The target is a thioredoxin domain-containing protein: MKYLVTTLLFLLSTASTTIPNLEERPNLCNDDICVIQFNAGFNAANEVKWLNNLTDCSTATVDIMEDPSLPQDYKIVVVPTILILEDGAEVARFQANIMMSMEATQQEVQESIDEIIMSKF

The starting binder is a 90-residue minibinder: NNDDNLTEEEREAKMARIEKEATELIIEKFEKLKAIPGMTKKEIEDALAERLEEIYEEFLKEISPKDWELRFRLFAFIGELGNVLVAQLN

Predicted complex (target, then binder):
């Protein structure tokens, strides 16, 4: 729990800049709200399986070992990590615990998505 | 920090030392936890995870914040070792 919420706010502050290469990767995000899971093949047992159940967003799962530039572009140190992007800009981040398991739930991530949508009105 | 001035050999030697020291601390904690009478598997797992976080944060101080590759390497090393040890519990 501590890693998920506190780290999210801190990392958003440090990663507030737009990631320029994401907008040039059309297969990752088709909607203005995009949710990306970063994981690695060695950690497949801990892959978040409910990602595609999220609504009002597009979703993708990326294996960071297949493209080493992605960890650098998004400052990914922990797997799995879930990013929420709005129009290409990171607006939320959920990180696994030290045992490489995601403690954030589908509900918590969906609530974050819903809050982002609500803030547009 | 002067990590940007390290040769590849120096960079690898530094990480090998960190991984060795982290292993020693992690195994020390795991063995102490197993020796406590009455602890459940979950209690051991939770206590070990707390110690792993401490060890990870301490050794991160020795790795440049810009070196995402080494920081990820340390995370994966500690996490995998932790998972291997916990898997040995009945």
């Amino acid at each position: 729990m501590k890693y998920l919420v506190t780290t999210l706010l801190f990392l958003l502050s440090t990663a507030s800049t737009t990631i320029p290469n994401l907008e040039e990767r059309p297969n990752l995000c088709n909607d203005d709200i995009c949710v990306i899971q970063f994981n690695a093949g060695f950690n497949a047992a801990n892959e978040v399986k409910w990602l595609n159940n999220l609504t009002d967003c597009s979703t993708a799962t990326v294996d960071i070992m297949e493209d080493p530039s992605l960890p650098q572009d998004y400052k990914i140190v922990v797997v799995p990590t879930i990013l929420i992007l709005e129009d290409g800009a990171e607006v939320a981040r959920f990180q696994a615990n030290i045992m490489m398991s995601m403690e954030a739930t589908q509900q918590e991530v969906q609530e974050s998505i819903d809050e982002i949508i609500m803030s547009k009105f | 920090n002067n990590d940007d001035n390290l040769t590849e050999e120096e960079r690898e030697a530094k990480m090998a030392r960190i991984e060795k020291e982290a292993t020693e601390l992690i195994i020390e904690k795991f063995e102490k936890l197993k020796a406590i009478p009455g602890m459940t598997k979950k209690e051991i797992e939770d206590a070990l995870a707390e110690r792993l976080e401490e060890i990870y944060e301490e050794f991160l101080k020795e790795i440049s914040p810009k070196d995402w590759e080494l920081r990820f390497r340390l995370f994966a090393f500690i996490g995998e070792l932790g998972n291997v040890l916990v898997a040995q519990l009945n």

The site is largely hydrophobic and built mostly from target loops. Binder helix 2 rests against target Ile98, while helix 3 covers target Phe42, Ile64, Met65, Val77 to Val79 and Ile98 to Met100. Each design mutates the current lead, initially the starting binder. All structures and changes in binding are computed predictions, and none has been checked by experiment.

## Design 1

Problem: Binder Glu53 touches target Ile98, Trp68 grazes target Ile76 and Val77, and Phe72 lies against target Phe42, Ile64, Met65, Val77 and Val79. Binder Leu74 has no steady partner. What does Glu53→Lys/Trp68→Tyr/Phe72→Asp/Leu74→Met do?

Solution: Predicted binding is far weaker, and no reliable complex emerges. Putting a charged aspartate in a hydrophobic patch is a likely cause, though the four mutations cannot be separated.

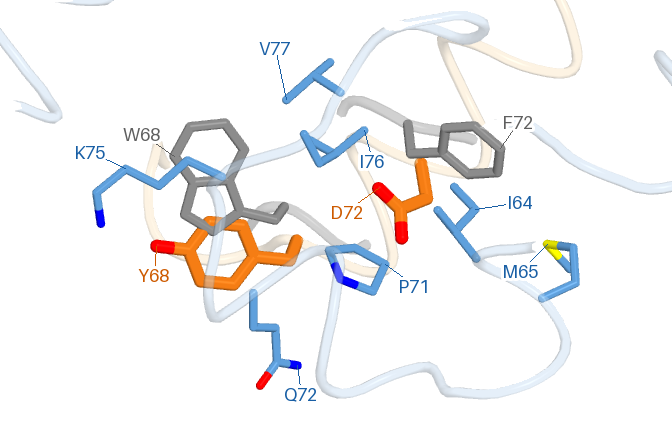
Phe72→Asp and Trp68→Tyr laid onto the earlier pose, with old side chains gray, new ones orange and target residues, including Ile64, Ile76 and Val77, blue. Here and below, any dashes link polar atoms that lie close in one sampled model; a bond that most other predictions lack is treated as absent in the text.

## Design 2

Problem: On helix 2, Glu45 makes no lasting contact and Ala49 only brushes target Ile98 and Met99. How does Glu45→Lys/Ala49→Asn fare?

Solution: It comes out ahead in the prediction and becomes the current lead. Lys45 reaches target Met99 and Asn49 meets target Asn97. The pair probably helps by extending the interface along helix 2.

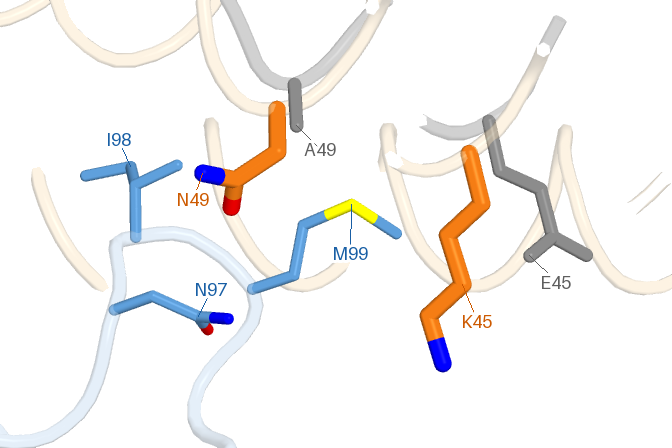
Ala49→Asn and Glu45→Lys beside target Asn97, Ile98 and Met99.

## Design 3

Problem: On helix 3, Phe72 sits in the hydrophobic patch around target Phe42, Ile64 and Val79. What follows from Phe72→Leu?

Solution: Predicted affinity decreases sharply. Leucine keeps only target Ile64 and Val77, the binder shifts, and its Trp68 loses a hydrogen bond to the backbone of target Ile76. Being hydrophobic seems insufficient here without the ring's size and shape.

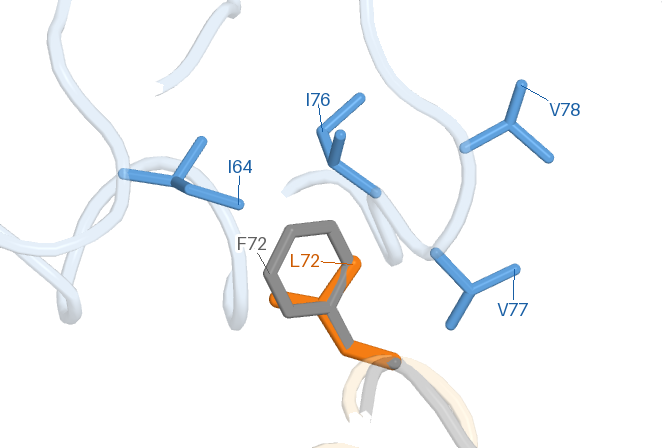
Phe72→Leu near target Ile64 and Val77, with the old binder laid onto the new pose.

## Design 4

Problem: Binder Phe75 contacts target Val77 to Val79, Ile98 and Met100, while its neighbours Arg71, Gly79 and Glu80 only skim that surface. Where does Arg71→Leu/Phe75→His/Gly79→Asn/Glu80→Ile land?

Solution: It scores far below the current lead, with no trustworthy placement on the target. Asparagine may crowd a spot where glycine needs little room, but any of the four mutations could contribute.

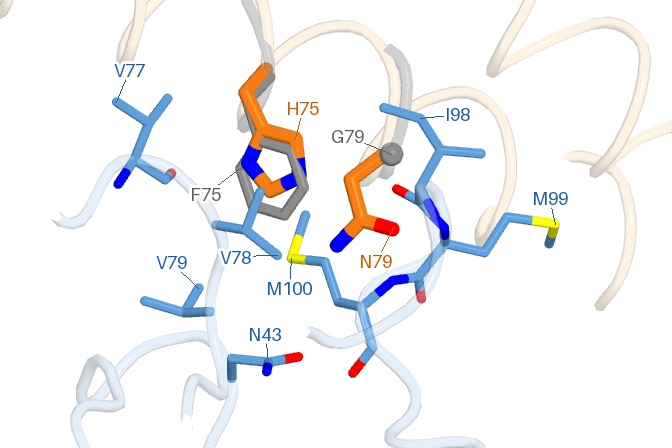
Phe75→His and Gly79→Asn laid onto the earlier pose, near target Val77 to Val79 and Ile98 to Met100.

## Design 5

Problem: Glu69, on helix 3, has no stable target contact. What is the effect of Glu69→Asp?

Solution: Predicted binding is about the same, so the current lead stays. Asp69 also finds no partner, and shortening an unengaged side chain while keeping its charge presumably matters little.

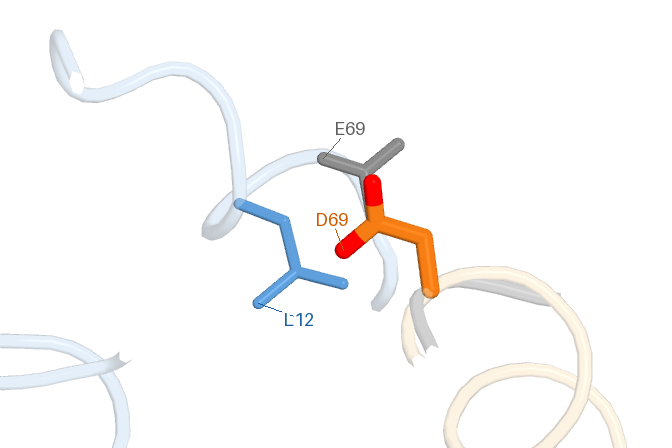
Glu69→Asp with target Leu12, the old binder laid onto the new pose.

## Design 6

Problem: Binder Leu52 touches target Ile98 and Met99, and Phe72 fills its patch. Binder Asn83 and Val86 both meet target Met99, the asparagine hydrogen-bonding to its backbone. What about Leu52→Ala/Phe72→Leu/Asn83→Leu/Val86→Ala?

Solution: The design is predicted to bind far worse, and its position is uncertain. Leu72 is already costly alone. Trimming two hydrophobic side chains and removing a hydrogen-bonding amide probably adds to the loss.

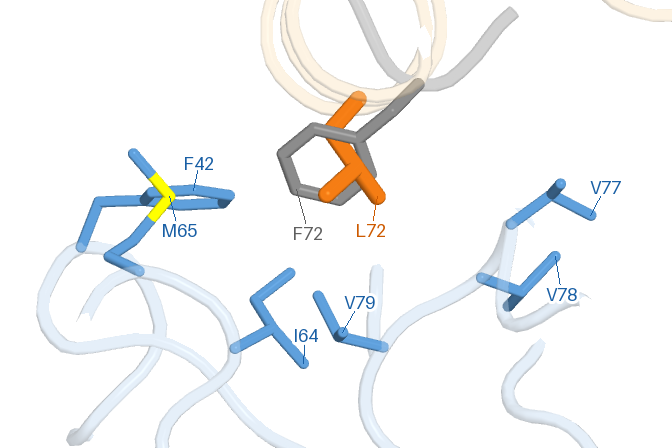
Phe72→Leu among target Phe42, Ile64, Met65 and Val77 to Val79.

## Design 7

Problem: Binder Trp68 rests on target Pro71 and Gln72 and bonds to the backbone of target Ile76. One turn along, binder Phe72 occupies the hydrophobic patch. How does Trp68→Gln/Phe72→Tyr compare?

Solution: It comes out far behind in the prediction. In a shifted pose, Gln68 retains only target Gln72. Tyr72 bonds to the backbone of target Ile76 but loses target Phe42, Met65 and Val79. Satisfying the hydroxyl may draw the ring out of its patch, although losing tryptophan could also matter.

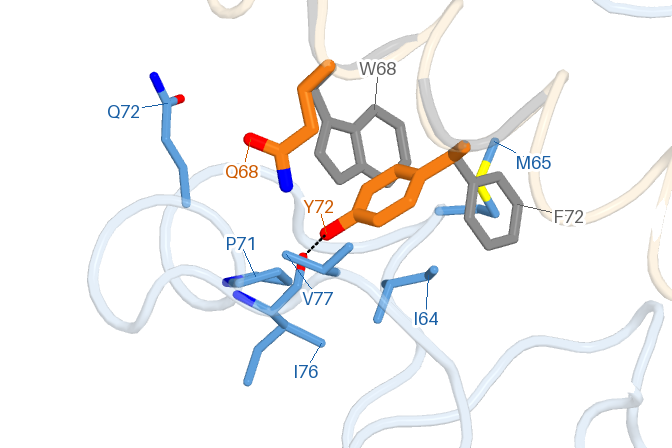
Phe72→Tyr and Trp68→Gln near target Ile64, Gln72 and Ile76, with the old binder laid onto the new pose.

## Design 8

Problem: Phe75, on helix 3, spans target Val77 to Val79, Ile98 and Met100. What happens with Phe75→Ser?

Solution: Predicted affinity increases, making this the current lead. Ser75 hydrogen-bonds to the backbone of target Val77. The binder moves, and its Asn49 gains a bond to the backbone of target Met99. A small polar side chain may let the helices settle where these bonds can form.

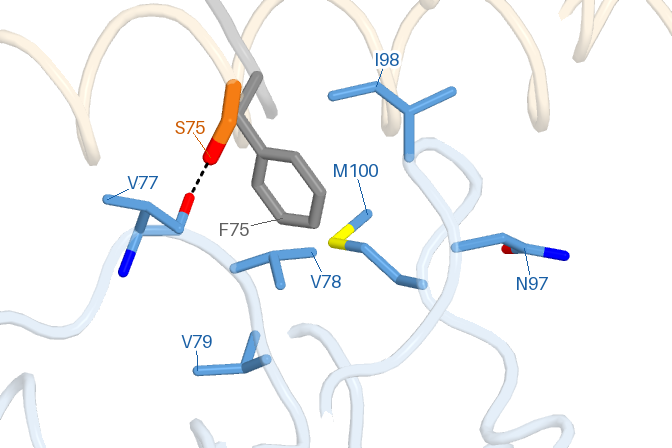
Phe75→Ser beside target Val77 to Val79, Ile98 and Met100.

## Design 9

Problem: Binder Arg71 now leans on target Val77, whose backbone bonds to binder Ser75. What does Arg71→Leu/Ser75→Asp bring?

Solution: Predicted binding is much weaker. Both new residues touch target Val77, but the hydrogen bond is gone, and the shifted binder also loses the bond from Asn49 to target Met99. A carboxylate against valines is plausibly the larger problem, since burying it costs hydration.

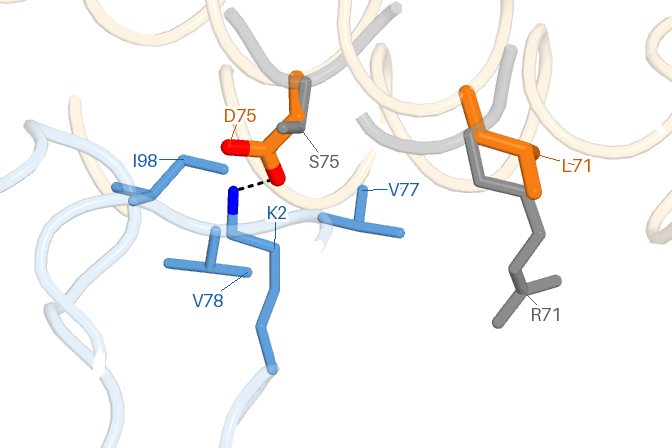
Ser75→Asp and Arg71→Leu with target Val77, Val78 and Ile98.

## Design 10

Problem: Binder Asn49 and Ser75 bond to the target backbone at Met99 and Val77. Asp67, in a binder loop, and nearby Glu69 graze the area around target Gln72. How does Asn49→Tyr/Asp67→Asn/Glu69→Asp/Ser75→Ala perform?

Solution: It scores far below the current lead and yields no dependable complex. Alanine lacks serine's hydroxyl and tyrosine is a bulky substitute for asparagine, so the loss of both hydrogen bonds is a reasonable guess.

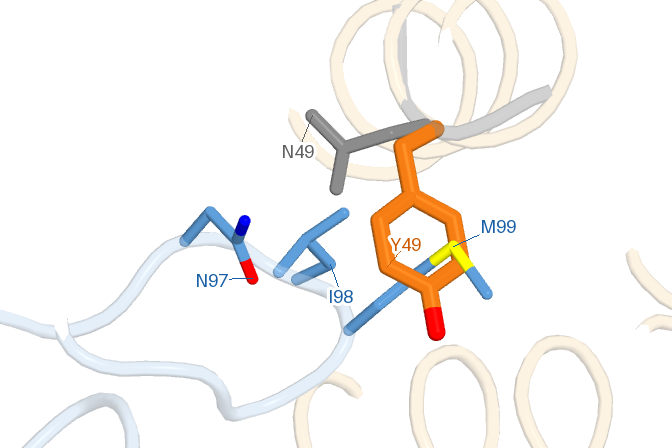
Asn49→Tyr laid onto the earlier pose, beside target Asn97, Ile98 and Met99.

## Design 11

Problem: Binder Asn49 and Ser75 hold their backbone bonds, Gly82 brushes target Met99, and Phe30 on helix 1 has no steady target contact. What comes of Phe30→Leu/Asn49→Glu/Ser75→Phe/Gly82→Ala?

Solution: Predicted affinity decreases greatly. Phe75 regains most of its former contacts, and Glu49 and Ala82 touch target Met99. However, both hydrogen bonds vanish and binder Lys45 and Leu52 disengage, suggesting that the shifted pose costs helix 2 much of its grip.

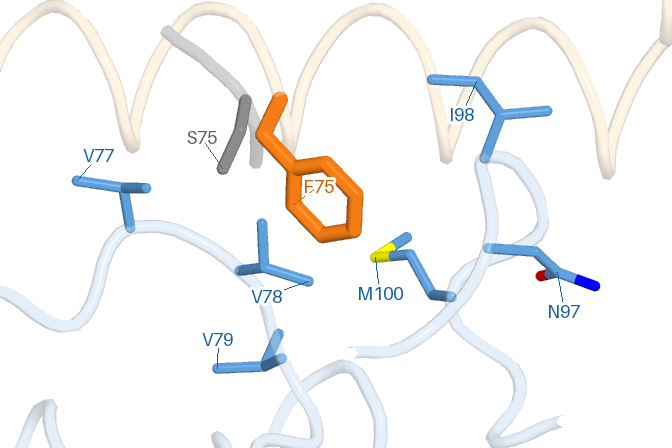
Ser75→Phe among target Val78, Val79, Ile98 and Met100.

## Design 12

Problem: Binder Phe72 now contacts target Phe42, Ile64, Pro71 and Val77 to Val79, while binder Gly79 skims target Ile98 to Met100. What is expected of Phe72→Val/Gly79→Lys?

Solution: The pair is predicted to bind far worse, with no convincing pose. Valine probably underfills the patch, and lysine may force bulk and charge against a hydrophobic loop.

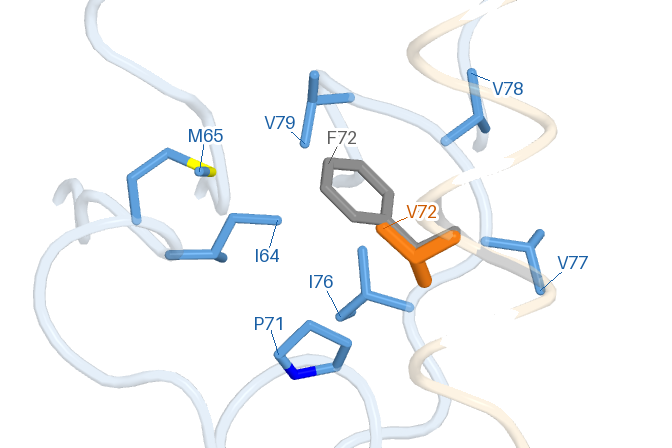
Phe72→Val laid onto the earlier pose, near target Ile64, Pro71 and Val77 to Val79.

## Design 13

Problem: Glu80, on helix 3, scarcely reaches target Met100. How does the prediction respond to Glu80→Met?

Solution: The design scores about level with the current lead and is not kept. Met80 lies against target Phe42 and Met100, a sensible hydrophobic match, so the contacts do not explain the lack of gain.

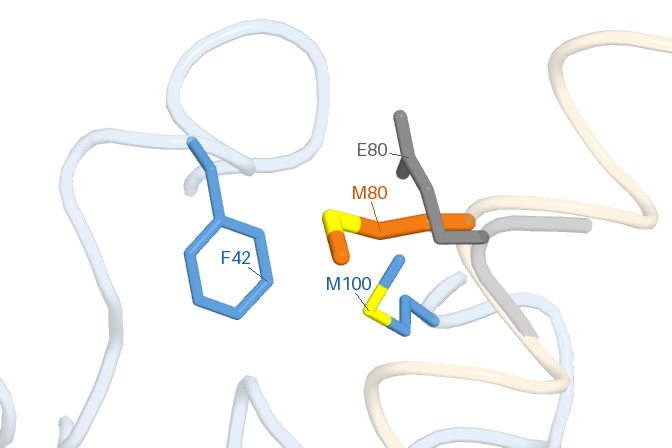
Glu80→Met beside target Phe42 and Met100.

## Design 14

Problem: Leu52, within helix 2, presses against target Ile98 and Met99. What results from Leu52→Pro?

Solution: Predicted binding is far weaker, and the binder cannot be placed reliably. Proline lacks the backbone NH that a helix needs, so it probably distorts helix 2 as well as removing leucine's contacts.

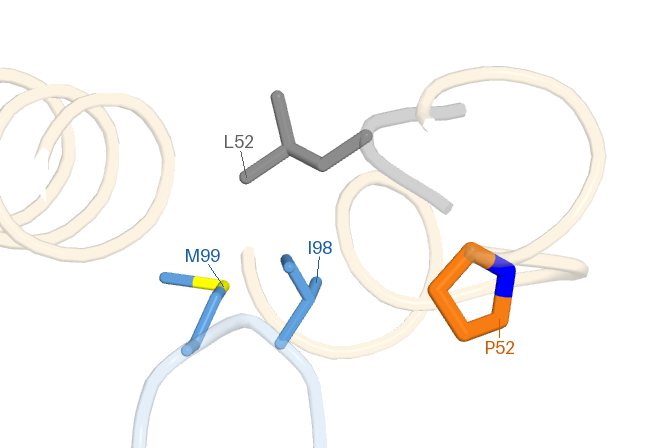
Leu52→Pro laid onto the earlier pose, next to target Ile98 and Met99.

## Design 15

Problem: Binder Asn49, Leu52 and Val86 all touch target Met99, and Phe72 sits by target Phe42 and Ile64. Where does Asn49→Val/Leu52→Met/Phe72→Met/Val86→Arg stand?

Solution: It comes out far behind in the prediction, without a credible complex. The missing amide, the lost aromatic ring and a new charge near target Met99 are all possible causes.

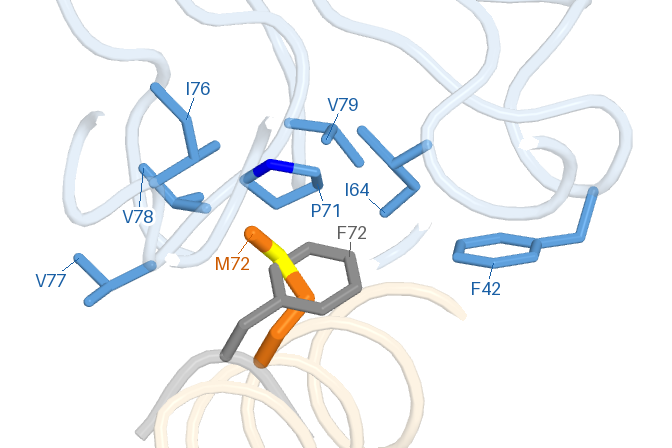
Phe72→Met among target Phe42, Ile64 and Val77 to Val79.

## Design 16

Problem: Binder Glu53 touches target Ile98, and Arg71 touches target Val77. Ile26 on helix 1 and Phe59 on helix 2 lack steady target contacts. How does Ile26→Val/Glu53→Gln/Phe59→Leu/Arg71→Gln fare?

Solution: Predicted binding is stronger, and this becomes the current lead. Both glutamines only graze the target, and Val26 and Leu59 remain unengaged. The pose shifts, letting binder Trp68 meet target Pro68 and Pro71 and regain its bond to the backbone of target Ile76. The benefit may therefore be indirect, and no single mutation can be credited.

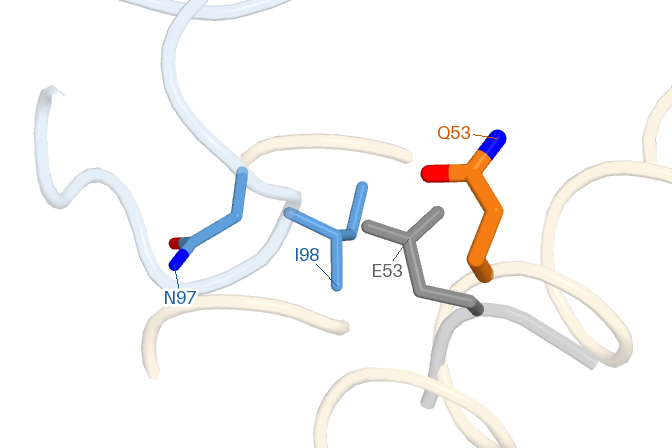
Glu53→Gln beside target Asn97 and Ile98.

## What the target wants

Design 16 is the best overall and is predicted to bind far better than the start. It carries Ile26→Val/Glu45→Lys/Ala49→Asn/Glu53→Gln/Phe59→Leu/Arg71→Gln/Phe75→Ser.

Its sequence is: NNDDNLTEEEREAKMARIEKEATELVIEKFEKLKAIPGMTKKEIKDALNERLQEIYEELLKEISPKDWELQFRLSAFIGELGNVLVAQLN

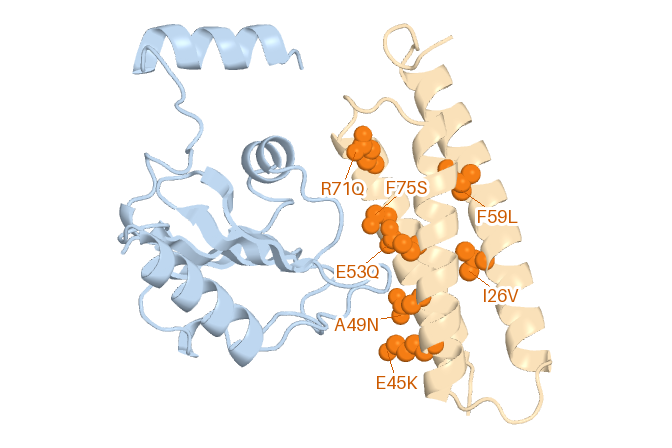
The final complex, with the target pale blue, the binder pale orange and side chains that differ from the start as orange spheres.

The predictions favor hydrophobic packing combined with hydrogen bonds to the target backbone. Binder Phe72 fills the patch formed by target Phe42, Ile64, Val77 and Val79, while binder Trp68 covers target Pro68, Pro71 and Gln72 and bonds to target Ile76. Binder Leu52 and Tyr56 give target Ile98 a hydrophobic surface, and binder Lys45, Leu52 and Val86 surround target Met99. Compact polar residues supply the other bonds: binder Asn49 and Asn83 to target Met99, and binder Ser75, preferred over phenylalanine, to target Val77.

The predictions argue most directly against leucine at binder position 72 and proline at 52. Combined mutations suggest, less certainly, avoiding other replacements for Phe72, charge at 75, bulk at 79 and the loss of either bonding asparagine.